User: The target is glutaredoxin-dependent peroxiredoxin: MERKSSSSGCQGAYTGVCSQSHVPSYKNNIDKLKAKGIDSVICVAVNDPYVLNGWAEKLQAKDAIEFYGDLDGSFHKSLDLEIDLSAALLGRRSHRWSAFVDDGKIKAFNVEKAPSDFKVSGAEVILDQI

The starting antibody Fv is: VH: QVQLQESGPGLVKPSETLSLTCTVSGFSIDYFSIHWVRQAPGKGLEWLGVIDIFGKTHYNTPFTSRLTISVDTSKNQFSLKLSSVTAADTAVYYCARADLVLIDHWGQGTLVTVSS VL: EIVLTQSPDFQSVTPKEKVTITCRASQSIGSRLHWYQQKPDQSPKLLIKHATESMSGIPSRFSGSGSGTDFTLTINSLEAEDAATYYCQQYKQLPLTFGQGTKLEIK

Modelled complex:
């Protein structure tokens, strides 16, 4: 039995596009994702788990999305997704990205080119790739 | 509709404190930082400072001793105070919204003249 | 502090001509540069983000290029409404800095 996930990442908890567009796109499409066989909807951010938990509660997303912390940025660095947001008072963070993962293998992978972009990484795009 | 509106007195006497308010609507201040930028008449844009969603500020070096940026979250209002003003502080003052490093919306600006 | 130097300071241009504005950074900033347009008596308007990416609703005649220290804003077929002052702005580090501006006027 294969495990299927819709995984994504963004610049971090409580940031504008992550909070108002990125996470809501997945939250609002959770039923469509599940209907296409997605077992887990995952969001990874360069944050600690306490901040992510508070953010997930504020967005009312805990029941739909699993949030994971890339505490030291090493996960995103290993995927060449690191971005320096020190000018936004955030330090090293990640590009916004989405992926469809089937049994541990990436089947689709989308990366936004610039901070605050939301063109390719939303749930609507990943739904067409599953 | 994202809106930012600067307001305050148009004339300030030398040595006094310039005090401006930026009232915002159409977005949640929980998720965006606010920058202040000024432009002296006929001159370019000069970045003054930023306040983040947690109230942390960073000021441009020449202004660190004179500038205070603050927020009143209950009123959706940001404030700028610049003490000990001179004629060199005459400018149009803008507040602007930023998502991360992207300043994407600007107020209309308000002219402050420093004169006796 | 990162200094941005624009060229030219001023240019008088004829409609439909190609216009090129340059911005040079005092150190490498990668692609961490924005371009703004400011028309007379208006606030700045973000045109190009991340050196090369046009904002939504910006006419296709505007494009940005470059990385590192040398950046270019191009207007491929100038329209009369493009008369404005153009600023580059770096976001590699605080303080944020702007170029001194390039004023375009129509002949």
């Amino acid at each position: 039995m294969e495990r299927k996930s819709s995984s994504s990442g963004c610049q971090g908890a409580y940031t504008g596009v992550c909070s108002q567009s990125h996470v809501p796109s997945y939250k609002n499409n959770i039923d469509k994702l599940k209907a296409k066989g997605i077992d887990s909807v995952i969001c990874v951010a360069v944050n600690d788990p306490y901040v992510l938990n508070g953010w997930a509660e504020k967005l009312q997303a805990k029941d739909a999305i699993e949030f994971y912390g890339d505490l030291d940025g090493s996960f995103h660095k290993s995927l060449d997704l690191e971005i320096d947001l020190s000018a936004a008072l955030l330090g090293r963070r990640s590009h916004r990205w989405s992926a469809f993962v089937d049994d541990g293998k990436i089947k689709a992978f989308n990366v936004e080119k610039a901070p605050s972009d939301f063109k390719v990484s939303g749930a609507e795009v990943i739904l067409d790739q599953i | 509709q994202v809106q930012l509106q600067e307001s305050g007195p148009g004339l300030v006497k030398p040595s006094e404190t310039l005090s401006l308010t930026c009232t915002v609507s159409g977005f949640s201040i929980d998720y965006f930082s606010i920058h202040w930028v000024r432009q002296a008449p006929g001159k370019g844009l000069e970045w003054l400072g930023v306040i983040d969603i947690f109230g942390k500020t960073h000021y441009n070096t020449p202004f660190t001793s004179r500038l205070t940026i603050s927020v009143d979250t209950s009123k959706n209002q940001f404030s700028l105070k610049l003490s000990s003003v001179t004629a060199a502080d005459t400018a149009v003052y803008y507040c602007a919204r930023a998502d991360l490093v992207l300043i994407d919306h600007w107020g209309q600006g308000t002219l402050v003249t420093v004169s006796s | 502090e990162i200094v941005l130097t624009q060229s030219p300071d001023f240019q008088s241009v004829t409609p439909k001509e190609k216009v090129t504005i340059t911005c040079r950074a005092s150190q490498s900033i990668g692609s961490r540069l924005h371009w703004y347009q400011q028309k007379p008596d208006q606030s700045p308007k973000l045109l190009i983000k991340h050196a090369t990416e046009s904002m939504s609703g910006i006419p296709s005649r505007f494009s940005g290029s470059g990385s590192g220290t040398d950046f270019t804003l191009t207007i491929n077929s100038l329209e009369a409404e493009d008369a404005a002052t153009y600023y580059c702005q770096q976001y590699k580090q605080l303080p944020l800095t702007f170029g001194q501006g390039t004023k375009l006027e129509i002949k």

All structures and binding outcomes here are computed predictions, not laboratory measurements.

With each chain numbered sequentially, is light-chain L94F tolerated without loss of affinity?

Model: Yes, predicted affinity is about unchanged. Leucine and phenylalanine both rest against the target's Ala87 and Leu89, so this hydrophobic patch seems to accept either. The starting design remains the current lead.

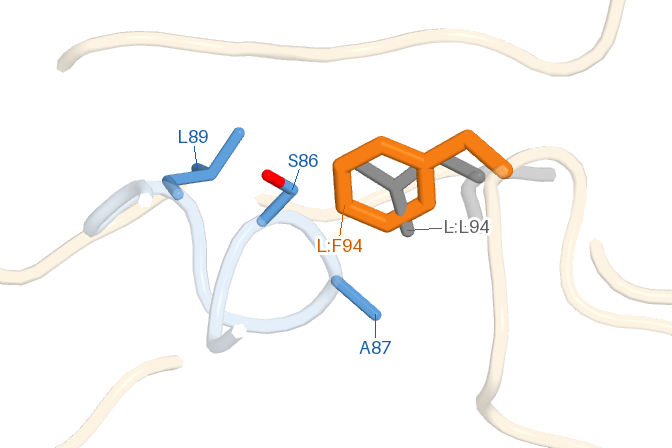
Light-chain L94F is shown with the old side chain in gray, the new one in orange, and target Ser86, Ala87 and Leu89 in blue. In every panel, a dashed line is a polar contact in that particular model; a bond that most other predictions lack is treated as absent in the text.

User: Is the mutant with heavy-chain F32H and V101M an improvement or a regression?

Model: A regression in predicted binding, so neither mutation is kept. Phe32 lies against target Gly16 and Gln20, whereas histidine instead hydrogen-bonds to Gln20. Val101 touches target Ala87 and Pro115, while the longer methionine keeps Ala87 and trades Pro115 for Leu85 and Ala88. Light-chain Arg32 also gains a hydrogen bond to the backbone of target Asp84. Either mutation, or both, could be responsible.

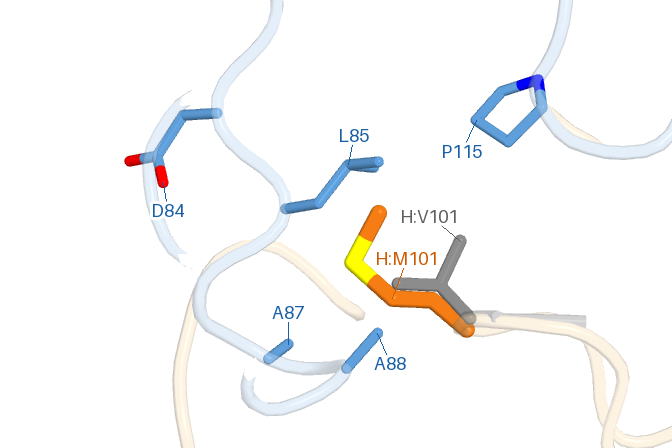
Heavy-chain V101M is shown with target Asp84, Leu85, Ala87, Ala88 and Pro115.

User: In what direction, if any, would heavy-chain L100W with light-chain L94R move binding?

Model: Sharply downward, by prediction, and both are dropped. Heavy-chain Leu100 fits against target Gln11, Thr15 and Leu85, and light-chain Leu94 against Ala87 and Leu89. The mutant cannot be placed reliably, so its contacts are unknown. Tryptophan may be too bulky, or arginine's charge may not suit a hydrophobic patch.

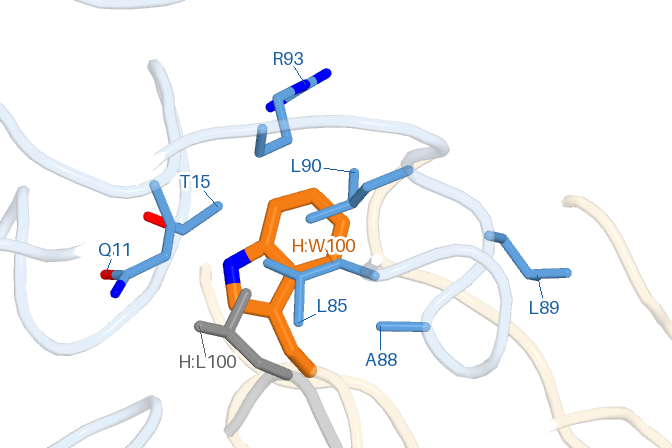
Heavy-chain L100W is overlaid on the current lead's pose, near target Gln11, Thr15 and Leu85.

User: Is heavy-chain Y31D tolerated?

Model: No, predicted affinity falls, so Tyr31 stays. It spreads across target Tyr14, Gly16, Ser19, Gln20 and Lys58. Aspartate keeps only the Gly16 contact, including the hydrogen bond between their backbones. Losing the ring's broad surface probably outweighs a new hydrogen bond from heavy-chain Asp99 to the backbone of target Val17.

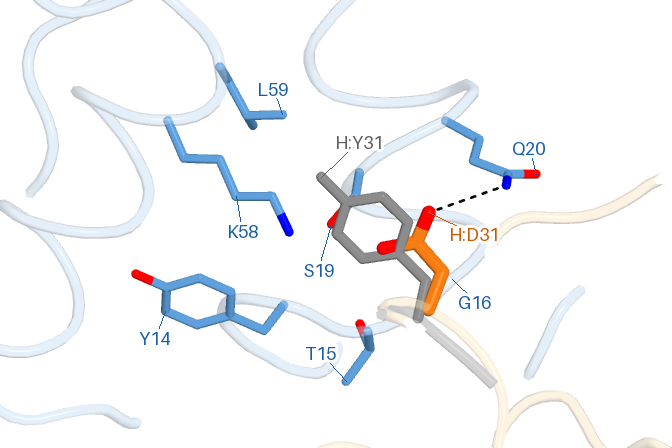
Heavy-chain Y31D is shown with target residues including Tyr14, Gly16, Ser19, Gln20 and Lys58.

User: Is heavy-chain S28D an improvement or a regression?

Model: A predicted improvement, and it becomes the current lead. Ser28, in CDR-H1, only grazes target Gln20, while aspartate forms a salt bridge with target Lys58, the likely source of the gain. Elsewhere, heavy-chain Asp99 gains contact with target Gly16 and a hydrogen bond to the Val17 backbone, light-chain His50 reaches target Pro115, and heavy-chain Tyr31 loses its packing against Gly16.

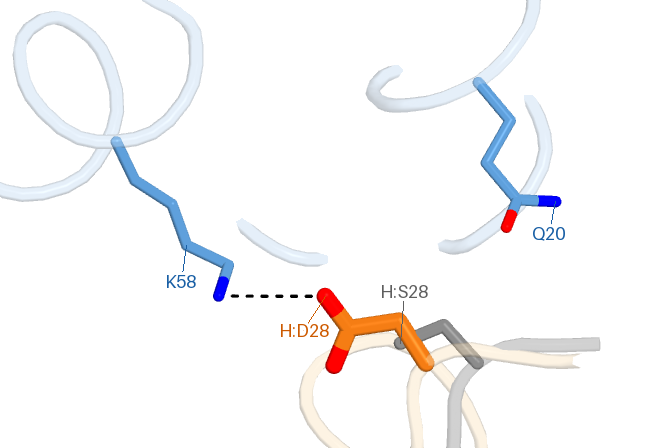
Heavy-chain S28D is shown with target Gln20 and Lys58.

User: Which way, if any, would heavy-chain D30Y move binding?

Model: Upward in the predictions, and it is carried forward. Asp30 both touches target Lys58 and forms a salt bridge with it, whereas tyrosine keeps only the packing. With heavy-chain Asp28 already pairing with that charge, a ring against the lysine's hydrocarbon stem may be more useful than a second acid. Heavy-chain Lys56 also gains contact with target Leu89, while heavy-chain Ile53, heavy-chain Leu102 and light-chain Leu94 lose target Tyr14, Ser116 and Leu89, respectively.

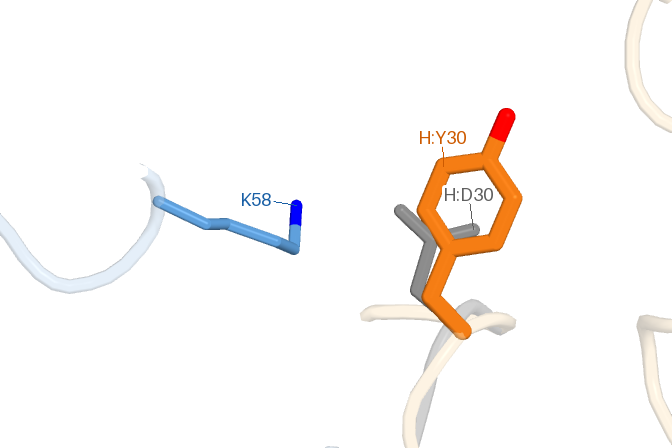
Heavy-chain D30Y is shown with target Lys58.

User: Is heavy-chain V101R tolerated without loss of affinity?

Model: No, the predicted loss is large, and valine stays. Val101, in CDR-H3, sits against target Ala87 and Pro115, but the arginine mutant yields no trustworthy bound structure. A long, charged side chain probably fits poorly against these small nonpolar residues.

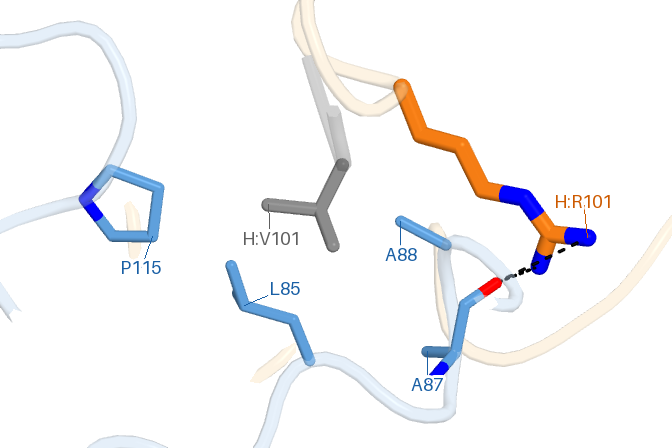
Heavy-chain V101R is shown with target Leu85, Ala87, Ala88 and Pro115.

User: Does light-chain Q93Y improve on the current lead or fall behind it?

Model: It falls behind in modelled binding and is set aside. Gln93, in CDR-L3, just brushes target Ala87, and tyrosine finds no lasting partner. Heavy-chain Val101 and Leu102 gain contact with target Ala88 and Ser116, respectively, so the contacts do not explain the decline.

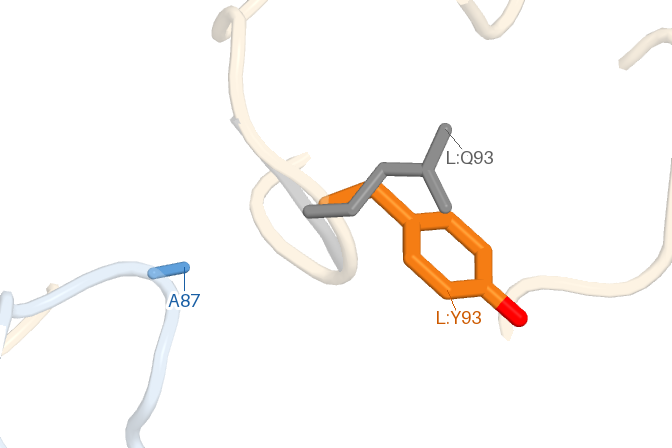
Light-chain Q93Y is shown with target Ala87.

User: In what direction, if any, would heavy-chain F32Y move binding?

Model: Predicted binding stays about level, and Phe32 is retained. Tyrosine exchanges packing against target Gly16 and Gln20 for a hydrogen bond to Gln20. Heavy-chain Tyr31 picks up target Thr15 and Gly16, while heavy-chain Asp99 lets go of Gly16 and heavy-chain Lys56 leaves target Leu89. These changes may roughly cancel.

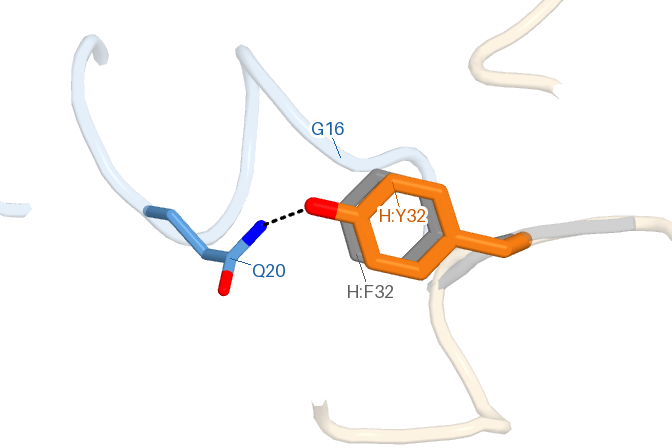
Heavy-chain F32Y is shown with target Gly16 and Gln20.

User: Is heavy-chain I53V tolerated?

Model: Yes, and predicted affinity even improves, making this mutant the current lead. The mutation shortens a CDR-H2 side chain by one carbon. Neither residue touches the target consistently in this background, so the contacts leave the gain unexplained.

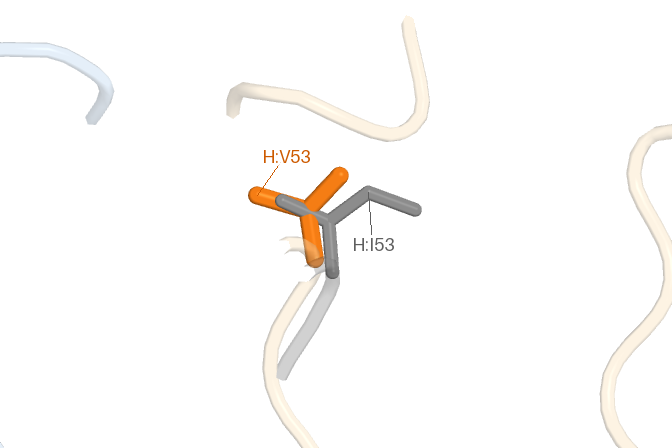
Heavy-chain I53V is shown, with no target residue near enough to draw.

User: Is heavy-chain D52N with V53T an improvement or a regression?

Model: An improvement in computed binding, and both are kept. Asn52 preserves aspartate's contact with target Leu89 and adds a hydrogen bond to its backbone. Where Val53 has no stable partner, Thr53 hydrogen-bonds to the backbone of target Tyr14. Both mutations add a hydrogen-bond donor with little change in size, which plausibly suits exposed backbone, but their contributions cannot be separated.

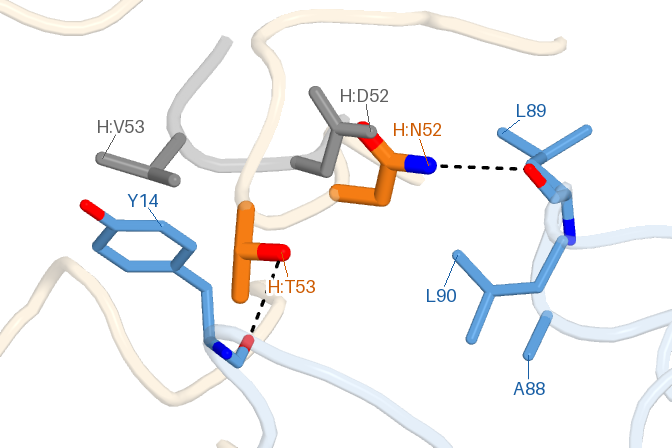
Heavy-chain D52N and V53T are shown with target Tyr14, Ala88, Leu89 and Leu90.

User: Which way, if any, would heavy-chain L100Y shift binding?

Model: Downward, by prediction, so Leu100 stays. Leucine touches target Gln11, Thr15 and Leu85. Tyrosine gives up Leu85, adds Val17, Leu90, Pro115 and Ser116, and hydrogen-bonds to Thr15, Arg96 and the Cys18 backbone. However, heavy-chain Asp99 loses its hold on target Gly16, and heavy-chain Val101 loses Pro115. The larger ring may win its contacts by displacing its CDR-H3 neighbors.

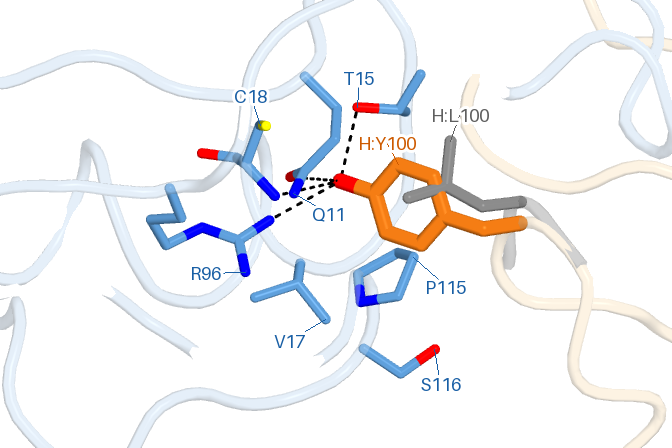
Heavy-chain L100Y is shown with target Gln11, Thr15, Val17, Cys18, Arg96, Pro115 and Ser116.

User: Is heavy-chain F27N tolerated without loss of affinity?

Model: No, affinity is expected to drop, and the mutation is discarded. Phe27 only skims target Gln20, and asparagine makes no persistent contact. Heavy-chain Tyr30 gains target Tyr14, but heavy-chain Asp99 loses its packing against target Gly16 and its hydrogen bond to Val17, and light-chain His50 stops packing against target Pro115. Phenylalanine may help indirectly by supporting the shape of CDR-H1.

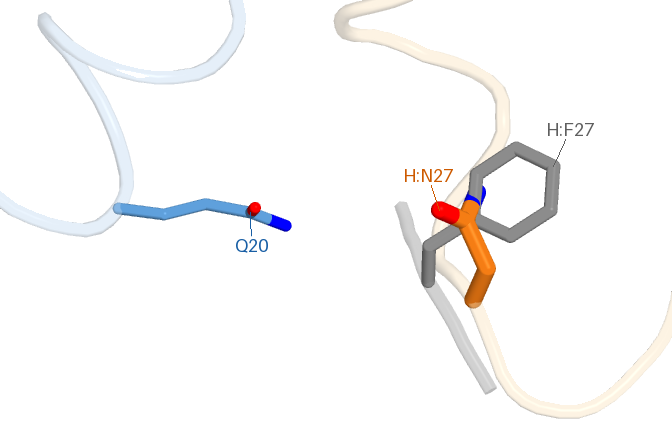
Heavy-chain F27N is shown with target Gln20.

User: Is light-chain T52F an improvement or a regression?

Model: Neither; predicted binding is on par, and the current lead stands. Neither threonine nor phenylalanine steadily engages the target from this CDR-L2 position, which probably explains why the extra bulk matters little.

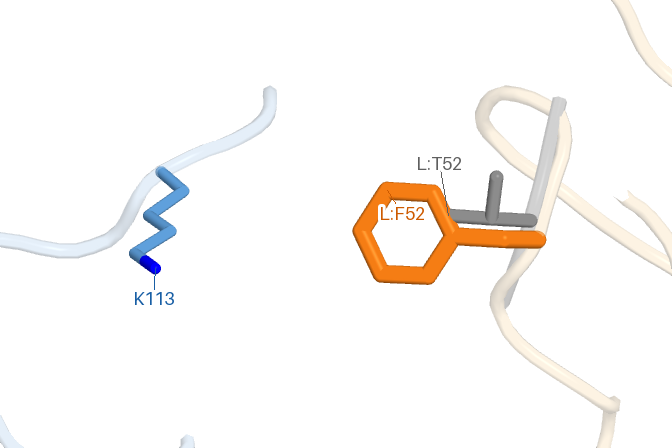
Light-chain T52F is shown with target Lys113.

User: Which design is best overall?

Model: The one carrying heavy-chain S28D, D30Y, D52N and I53T, the last by way of valine. Its interface is confidently modelled, and it is predicted to bind far better than the start. Its sequence is: VH: QVQLQESGPGLVKPSETLSLTCTVSGFDIYYFSIHWVRQAPGKGLEWLGVINTFGKTHYNTPFTSRLTISVDTSKNQFSLKLSSVTAADTAVYYCARADLVLIDHWGQGTLVTVSS VL: EIVLTQSPDFQSVTPKEKVTITCRASQSIGSRLHWYQQKPDQSPKLLIKHATESMSGIPSRFSGSGSGTDFTLTINSLEAEDAATYYCQQYKQLPLTFGQGTKLEIK

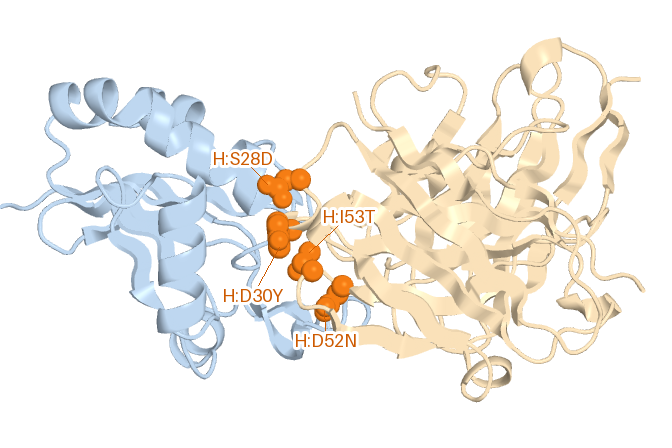
The whole final complex shows the target in pale blue, the binder in pale orange, and the side chains that differ from the start as orange spheres.

User: What does this target want from a binder?

Model: In the heavy chain, the predictions favor an acid at 28 and an aromatic ring at 30, both meeting target Lys58. They also favor Tyr31 spanning the surface around target Tyr14 and Gln20, with phenylalanine or tyrosine at 32. Small, neutral polar residues at 52 and 53 together reach the target backbone at Leu89 and Tyr14. In CDR-H3, Asp99 hydrogen-bonds to target Gly16, Val17 and Ser116, while modest aliphatic side chains at 100 and 101 suit target Leu85, Ala87 and Pro115.

Light-chain 94 accepts leucine or phenylalanine, and light-chain Lys49 and Glu53, never varied here, form salt bridges with target Asp117 and Lys119, respectively.

The predictions argue against large rings at heavy-chain 100, arginine at 101, removing the rings at 27 or 31, and tyrosine at light-chain 93. They favor adding contacts that leave the CDR-H3 fit intact.